The target was a phage tail protein from Pseudomonadota.

Target sequence: MGERLRIRLMFEWGGGALWCGNEATLARLSVGPVEDKLPLSTTTRARLSEMTGWHDTALNWDYPPDPGPWEASEYKRFDDAANSLLAVIQKELGAEFEVIYEKL

Starting nanobody, numbered sequentially along the chain: QVQLQESGGGLVQPGGSLRLSCAASGFNVRDFAMSWVRQAPGEGREWVSTISPNGGRTYYADSVKGRFTIARDNVKNTLYLLMDSLKSDDTAVYYCARLSHRANGFDYWGQGTQVTVSS

Computed backbone of the complex, before any changes:
């Protein structure tokens, strides 16, 4: 395997869905979310933001140690949506990048 | 590499105040939900407070509401817990922790700082 750039699709609370996944990518793009540093369409950026907001509904913010309001079926629907978006992101970024989804 | 390091604990009399700090490296605290969790001797871990990323909405356990304040300084990449009106029941090791994006738990922890409230 060559030194391809690696991007992690990983949804965090309150923001950030794309992150550096290896040293080569970190050296180019730095620490933190990288959506705005990648050649993604505005539609794809909007969908990432929408999915980050959807992910935020999984947590009981009033008592974070709680299991939260999502049941297994909602985790599955989210995962299916994330895998669909992964394919779109991979296509837009092209062969220079390898995009890997870190499932919830 | 993610690291969290707490400081600012100590011995204080009831009614006193302390400010705990948690220096973070390897990530920006503004991007993650950050929490304080405490553990009294012989007890399980007790969630104390969480601050949400970016806009910084704050959440507190009932046992500390009105007395503790969670805050962060994004420039210094540091999380704080301001503790006022301390009581003996607040005696514990206090940990800074990052909330996990998976099951509602914590994926990174600091080493802890001891707070002792004693007359």

All structures and effects on binding described here were computed predictions, and none was measured.

## Variant 1: G105L

The replacement G105L put a leucine in the binder's CDR3 loop, where the glycine had no lasting contact with the target. Predicted affinity was lower. The variant could not be placed reliably on the target, so there were no contacts to explain the drop. The starting design remained the current lead.

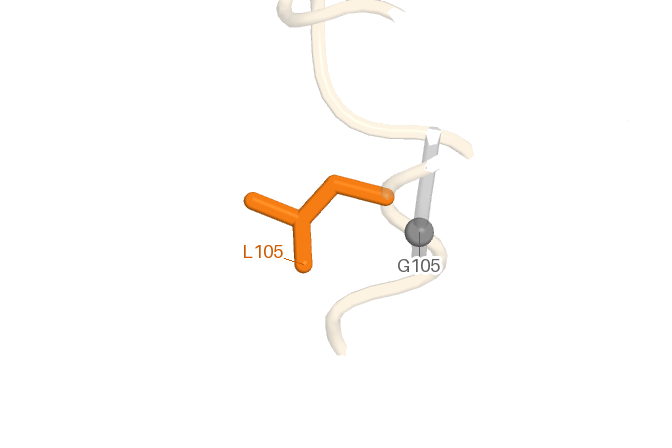
G105L, with the old side chain in gray and the new one in orange; target residues, otherwise blue, are too distant to be drawn. Only one of the repeated predictions is pictured each time, with dashes for its possible hydrogen bonds; the discussion ignores those that don't recur across predictions.

## Variant 2: N104G

N104G removed a CDR3 side chain that had rested against target P67. Computed binding went up sharply, and this variant became the current lead. The backbone of G104 hydrogen-bonded to the backbone of target P64 and D66. Glycine can adopt conformations that other residues find costly, which probably let the loop settle closer to this proline-rich stretch.

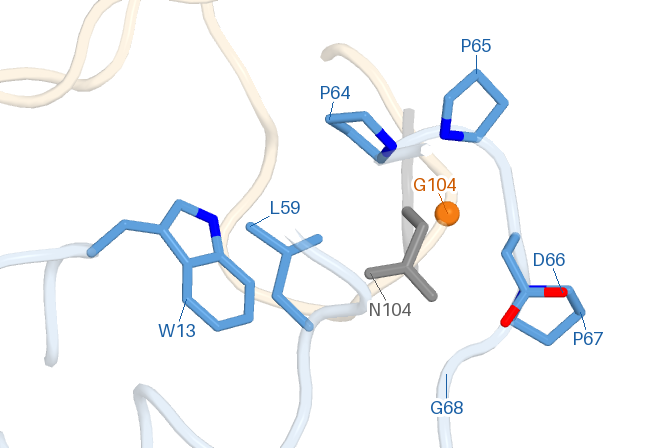
N104G with target P64, P65, D66 and P67.

## Variant 3: R30G + G105L + D107S

These replacements changed R30 in CDR1 and G105 and D107 in CDR3, none of which had touched the target consistently. The variant was predicted to bind far worse than the current lead. G30 only grazed target W19, while L105 and S107 found no steady partner. Binder P53 and A103 gained contacts, but D31 lost target P33, F32 lost target W19 and P53 lost target W13. CDR1 may have been disturbed, although this variant alone could not show by which replacement.

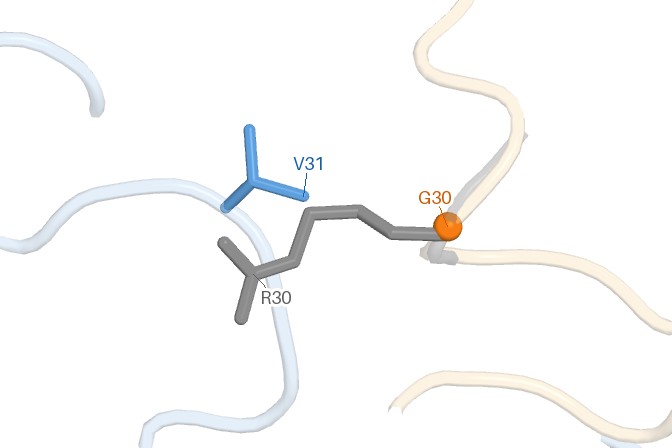
R30G with target V31, the old binder laid onto the new pose.

## Variant 4: G105L

G105L was tried alone again, now beside G104, with G105 still making no steady contact. The replacement was expected to hurt. The leucine did not engage the target either, so it may have cost the loop flexibility while returning nothing in this setting.

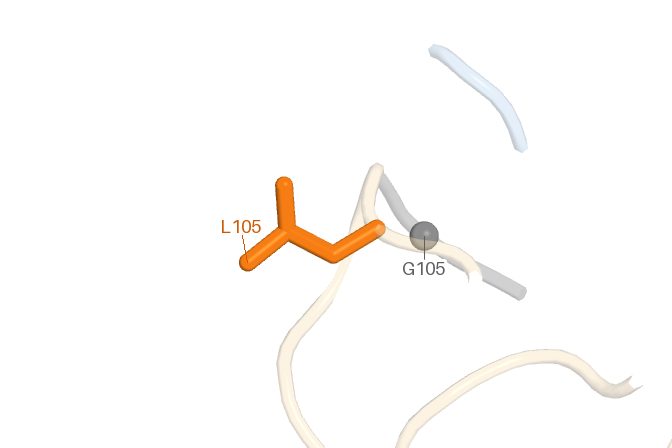
G105L, with no target residue near enough to be drawn.

## Variant 5: A33V + S52M + A103F

All three replacements enlarged small binder residues: A33 in CDR1 had touched target W13, S52 in CDR2 target W61, and A103 in CDR3 target L59. Predicted affinity was much lower, and no dependable binding arrangement emerged. Crowding was a plausible cause, since small side chains often sit where larger ones cannot, but no single position could be blamed.

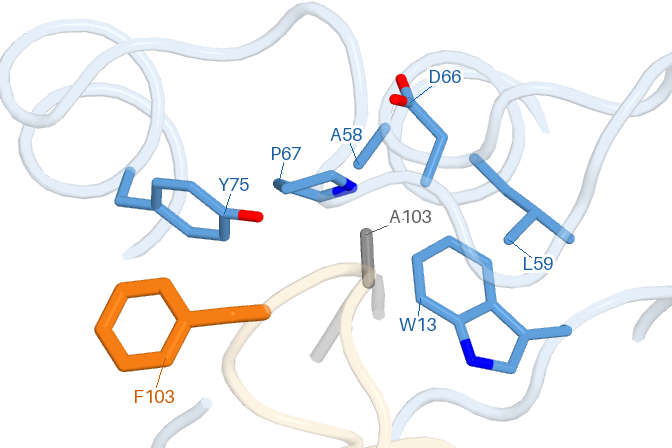
A103F with target W13, L59, P67 and Y75.

## Variant 6: R30G + G104D + G105L

Of these binder residues, only G104 had held the target steadily, through backbone hydrogen bonds to target P64 and D66. Computed binding went down steeply, leaving the binder's placement uncertain. Losing both adjacent glycines may have denied CDR3 its close approach, although the effect of R30G could not be separated out.

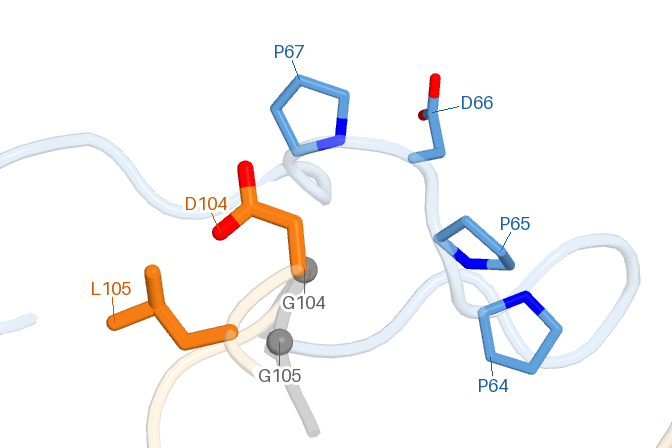
G104D + G105L with target P64, P65, D66 and P67.

## Variant 7: N28P + S52D + G104P

In the current lead, N28 in CDR1 brushed target V31, S52 lay against target W61, and G104 bonded to the target backbone at P64 and D66. This combination was predicted to bind far more weakly, and it gave no trustworthy complex. Proline restricts the backbone and lacks an amide hydrogen, so it may have suited position 104 poorly. A charge beside target W61 or a stiffer CDR1 could also have contributed.

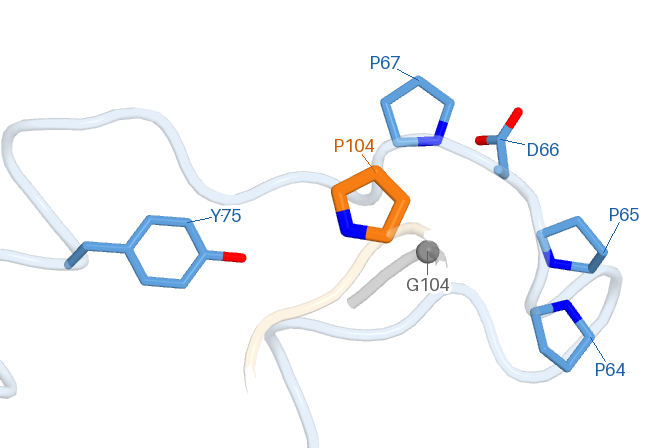
G104P with target P64, P65, D66, P67 and Y75.

## Variant 8: D31L + P53D + A103M

Binder D31 in CDR1 had leaned on target W19 and P33, P53 in CDR2 on target W13 and G14, and A103 on target L59. Replacing them together was expected to hurt greatly. The complex was too uncertain for new contacts to be read. With a contact residue altered in every CDR loop, the cause stayed unresolved.

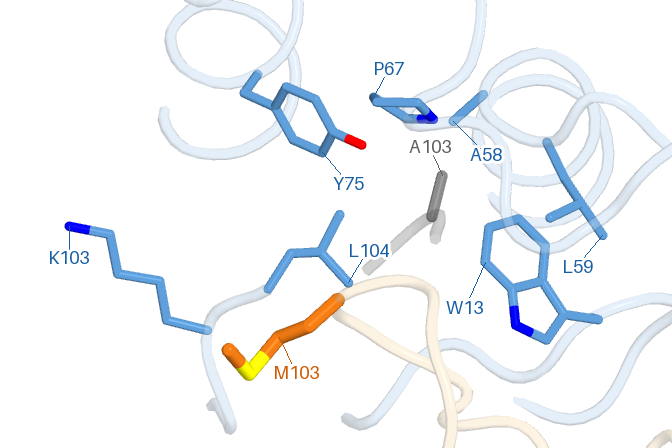
A103M with target W13, L59, P67 and Y75, the variant laid onto the earlier design's pose.

## Variant 9: L99M + R102M + A103W

These replacements all fell in CDR3, where L99 had touched target W13 and L59, R102 target Y75 and L104, and A103 target L59. The variant was predicted to bind much worse and found no reliable position on the target. Every variant that enlarged A103 had fared badly, which suggested limited room there, but each had carried other replacements too.

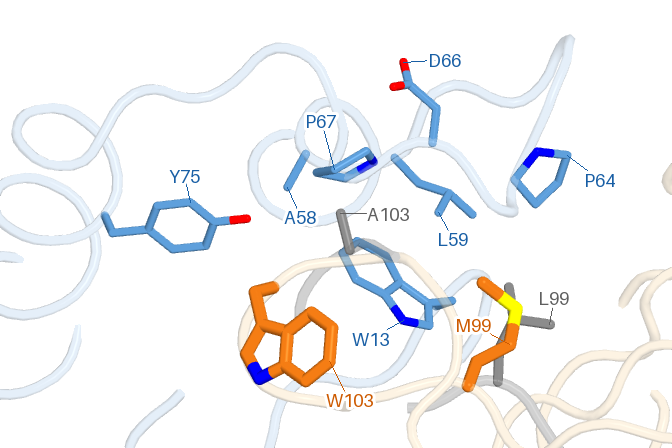
A103W + L99M with target W13, L59, P64 and Y75.

## Variant 10: G55E

G55E added an acidic side chain to CDR2, at a glycine with no steady target partner. Computed binding went down. The glutamate made no lasting contact either, so the interface offered no explanation.

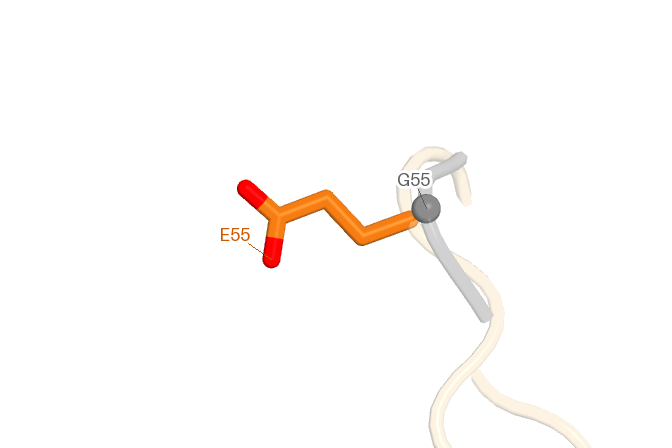
G55E, the old binder laid onto the new pose, with no target residue near enough to be drawn.

## Variant 11: R30G

R30G was now made alone, removing a CDR1 arginine that had no persistent contact with the target. Predicted affinity was lower. G30 skimmed target W19, while binder D31 lost target P33, F32 lost target W19 and P53 lost target G14. The same CDR1 losses had appeared in variant 3, suggesting that R30 helped position its neighbours and that glycine left the loop too loose.

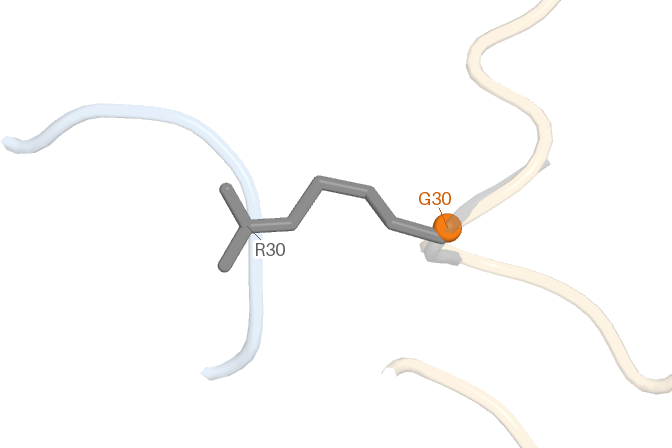
R30G, the old binder laid onto the new pose, with no target residue within drawing range.

## Variant 12: G55E + G105L + D107S

This variant combined replacements at G55 in CDR2 and G105 and D107 in CDR3, all without steady contacts in the current lead. It was predicted to bind far more tightly and became the current lead, with N104G retained.

L105 now nestled against target W13, P64 and P65, whose nonpolar rings suit a leucine. E55 and S107 had no steady partners. Binder D31 and A33 gained backbone hydrogen bonds with target G15 and W13, respectively, and A33 shifted its packing from target W13 to W61. Binder F32 let go of target E12, and P53 of target W13.

G55E and G105L had each lowered predicted affinity alone, and G105L + D107S had fared badly alongside R30G. The gain therefore seemed to depend on the combination, perhaps through a reseating of the loops that brought the leucine within reach.

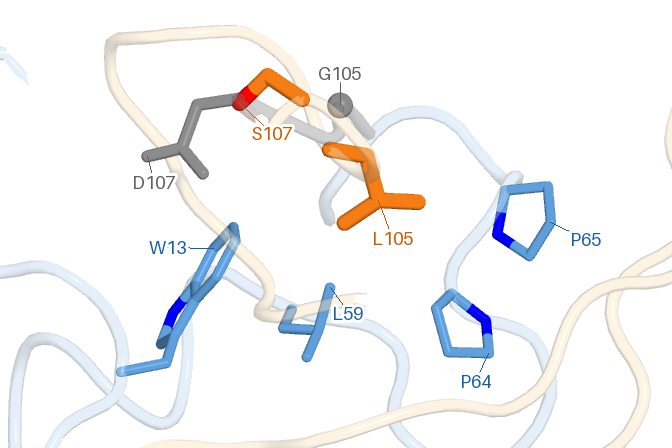
G105L + D107S with target W13, L59, P64 and P65.

## Variant 13: G26A + L99W + F106Y

These binder residues had made only glancing contacts: G26 in CDR1 with target V31 and, in CDR3, L99 with target E12, W13 and L59, and F106 with target P65. Computed binding went down a long way. W99 pressed against target W13, L59 and P64, while A26 and Y106 stayed marginal. Despite gains elsewhere, binder D31 and A33 lost their backbone bonds and F32 lost target M10. The bulky tryptophan may have displaced CDR1, though it was not tested alone.

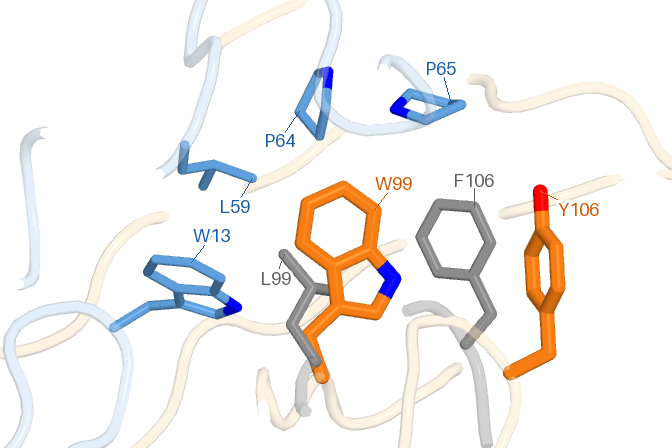
L99W + F106Y with target W13, L59, P64 and P65.

## Variant 14: P53T

P53T replaced the CDR2 proline that had sat against target G14 and G15. The variant was predicted to bind much more weakly. T53 touched target E12 and hydrogen-bonded to the backbone of target W13 and G15, but binder R102 lost both its backbone bond and its packing with target E12. The rigid proline may have maintained a fit that mattered more than the new local bonds.

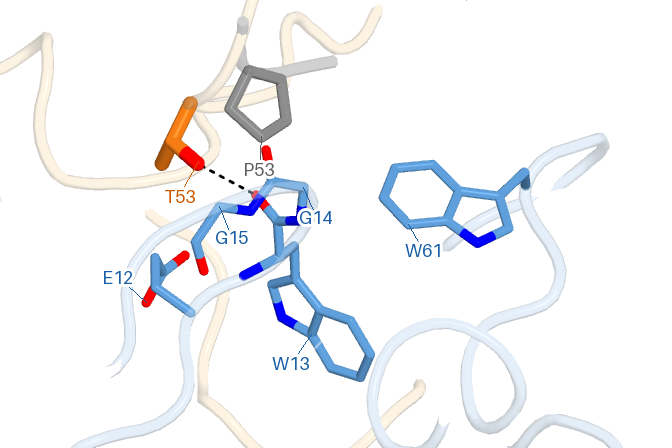
P53T with target E12, W13, G14, G15 and W61.

## Variant 15: Y59F + S100Y + H101L

Binder Y59 in CDR2 had rested on target W61, and S100 in CDR3 had hydrogen-bonded to target E12. Its neighbour H101 had lain among target W13, H55, Y75 and L104, bonding to H55 and Y75 and, through its backbone, to E12. Predicted affinity was far lower.

F59 kept its contact with target W61, but Y100 merely leaned on target E12 and L101 only brushed target W13. Binder R98 gained a salt bridge to target E12, while R102 lost its backbone bond there. Leucine cannot reproduce histidine's side-chain hydrogen bonds, so the broken polar network was a likely cause, although no replacement was isolated.

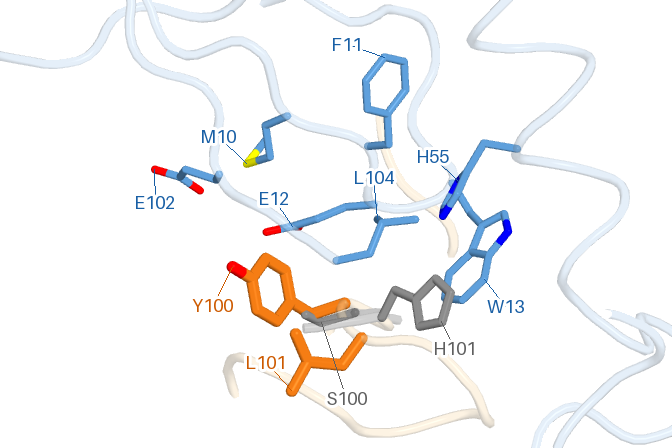
H101L + S100Y with target E12, W13, H55 and L104.

## Variant 16: F32H + Y59H + R102P

Binder F32 had touched target M10 and W19, and Y59 target W61. R102 had lain along target E12, E102, K103 and L104, with a salt bridge to E102 and hydrogen bonds to E12 and K103. Computed binding was essentially unchanged, and the current lead was kept.

The binder shifted on the target. H32 hydrogen-bonded to target E12 and still touched W19, H59 bonded to the backbone of target W61, and P102 scarcely reached target Y75. The new polar contacts may have offset the loss of the arginine's interactions and of the CDR1 backbone bonds to target W13 and G15.

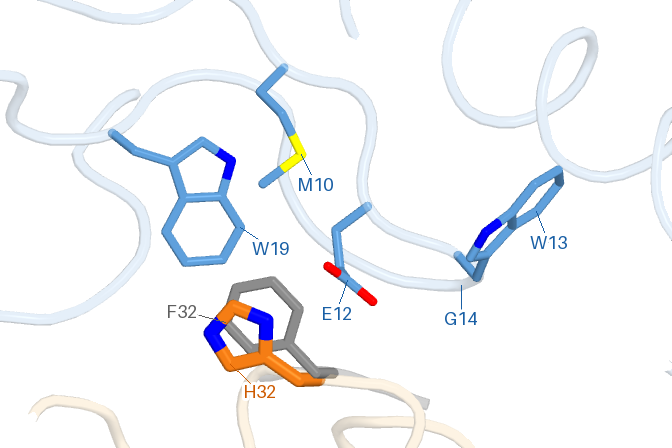
F32H with target M10, E12, W13 and W19.

## Variant 17: D31I

D31I put a branched, nonpolar side chain in CDR1, where the aspartate had touched target W19 and P33 and made a backbone bond with target G15. The replacement was expected to hurt severely. I31 kept all these contacts, but binder F32 lost target M10 and P53 lost target G15. Isoleucine may have nudged the loops out of place, though the contacts only partly explained so large a drop.

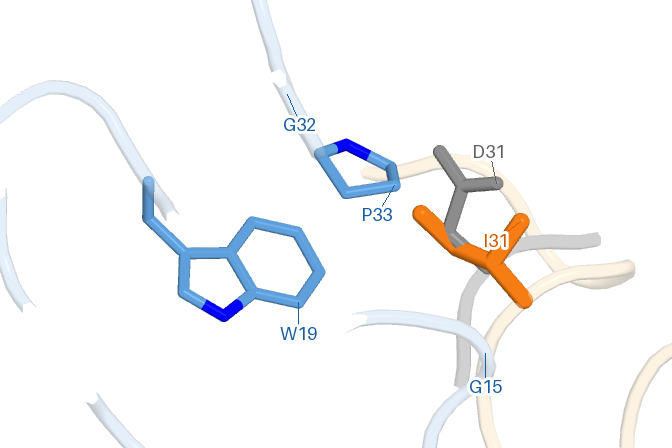
D31I with target G15, W19, G32 and P33.

## The final design and what the target favored

The best design was variant 12, carrying G55E + N104G + G105L + D107S. It was predicted to bind far better than the start, with a confidently modelled interface.

Final sequence: QVQLQESGGGLVQPGGSLRLSCAASGFNVRDFAMSWVRQAPGEGREWVSTISPNEGRTYYADSVKGRFTIARDNVKNTLYLLMDSLKSDDTAVYYCARLSHRAGLFSYWGQGTQVTVSS

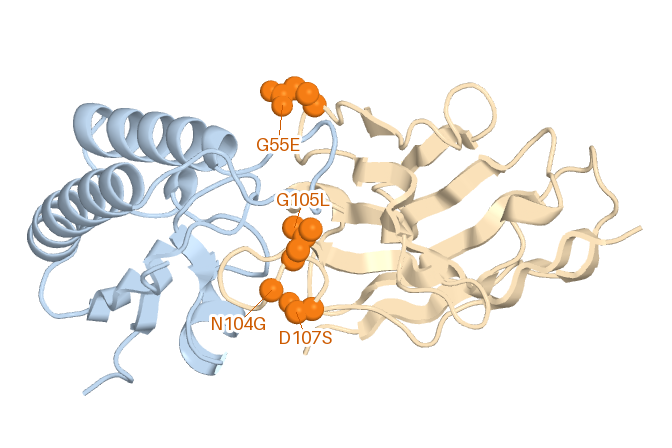
The whole final complex, with the target in pale blue, the binder in pale orange and the side chains that differ from the start as orange spheres.

The predictions favored a binder that lay close along target residues 12 to 15. In CDR1, that meant aspartate at 31, an aromatic ring at 32 against target W19, and a small residue at 33, with 31 and 33 bonding through their backbones. In CDR2, proline at 53 covered target G14 and G15, while T50, S52 and Y59 met target W61. Framework W47 lay across target residues 62 to 65.

In CDR3, the predictions favored hydrogen-bonding side chains at 100 and 101, facing target E12, H55 and Y75. Binder R102 paired with target E102, although it could be replaced alongside other changes. Glycine was the preferred residue at 104, even though its early backbone bonds were not among the final contacts. Leucine at 105 suited target W13, P64 and P65, but was favored only together with binder E55 and S107.

The predictions argued against R30G, D31I and P53T, each tested alone, and against G55E or G105L in isolation. Less directly, they discouraged added bulk at binder positions 99 and 103 and the loss of the polar pair at 100 and 101. New contacts at a replaced residue were no guarantee of better predicted binding when contacts elsewhere gave way.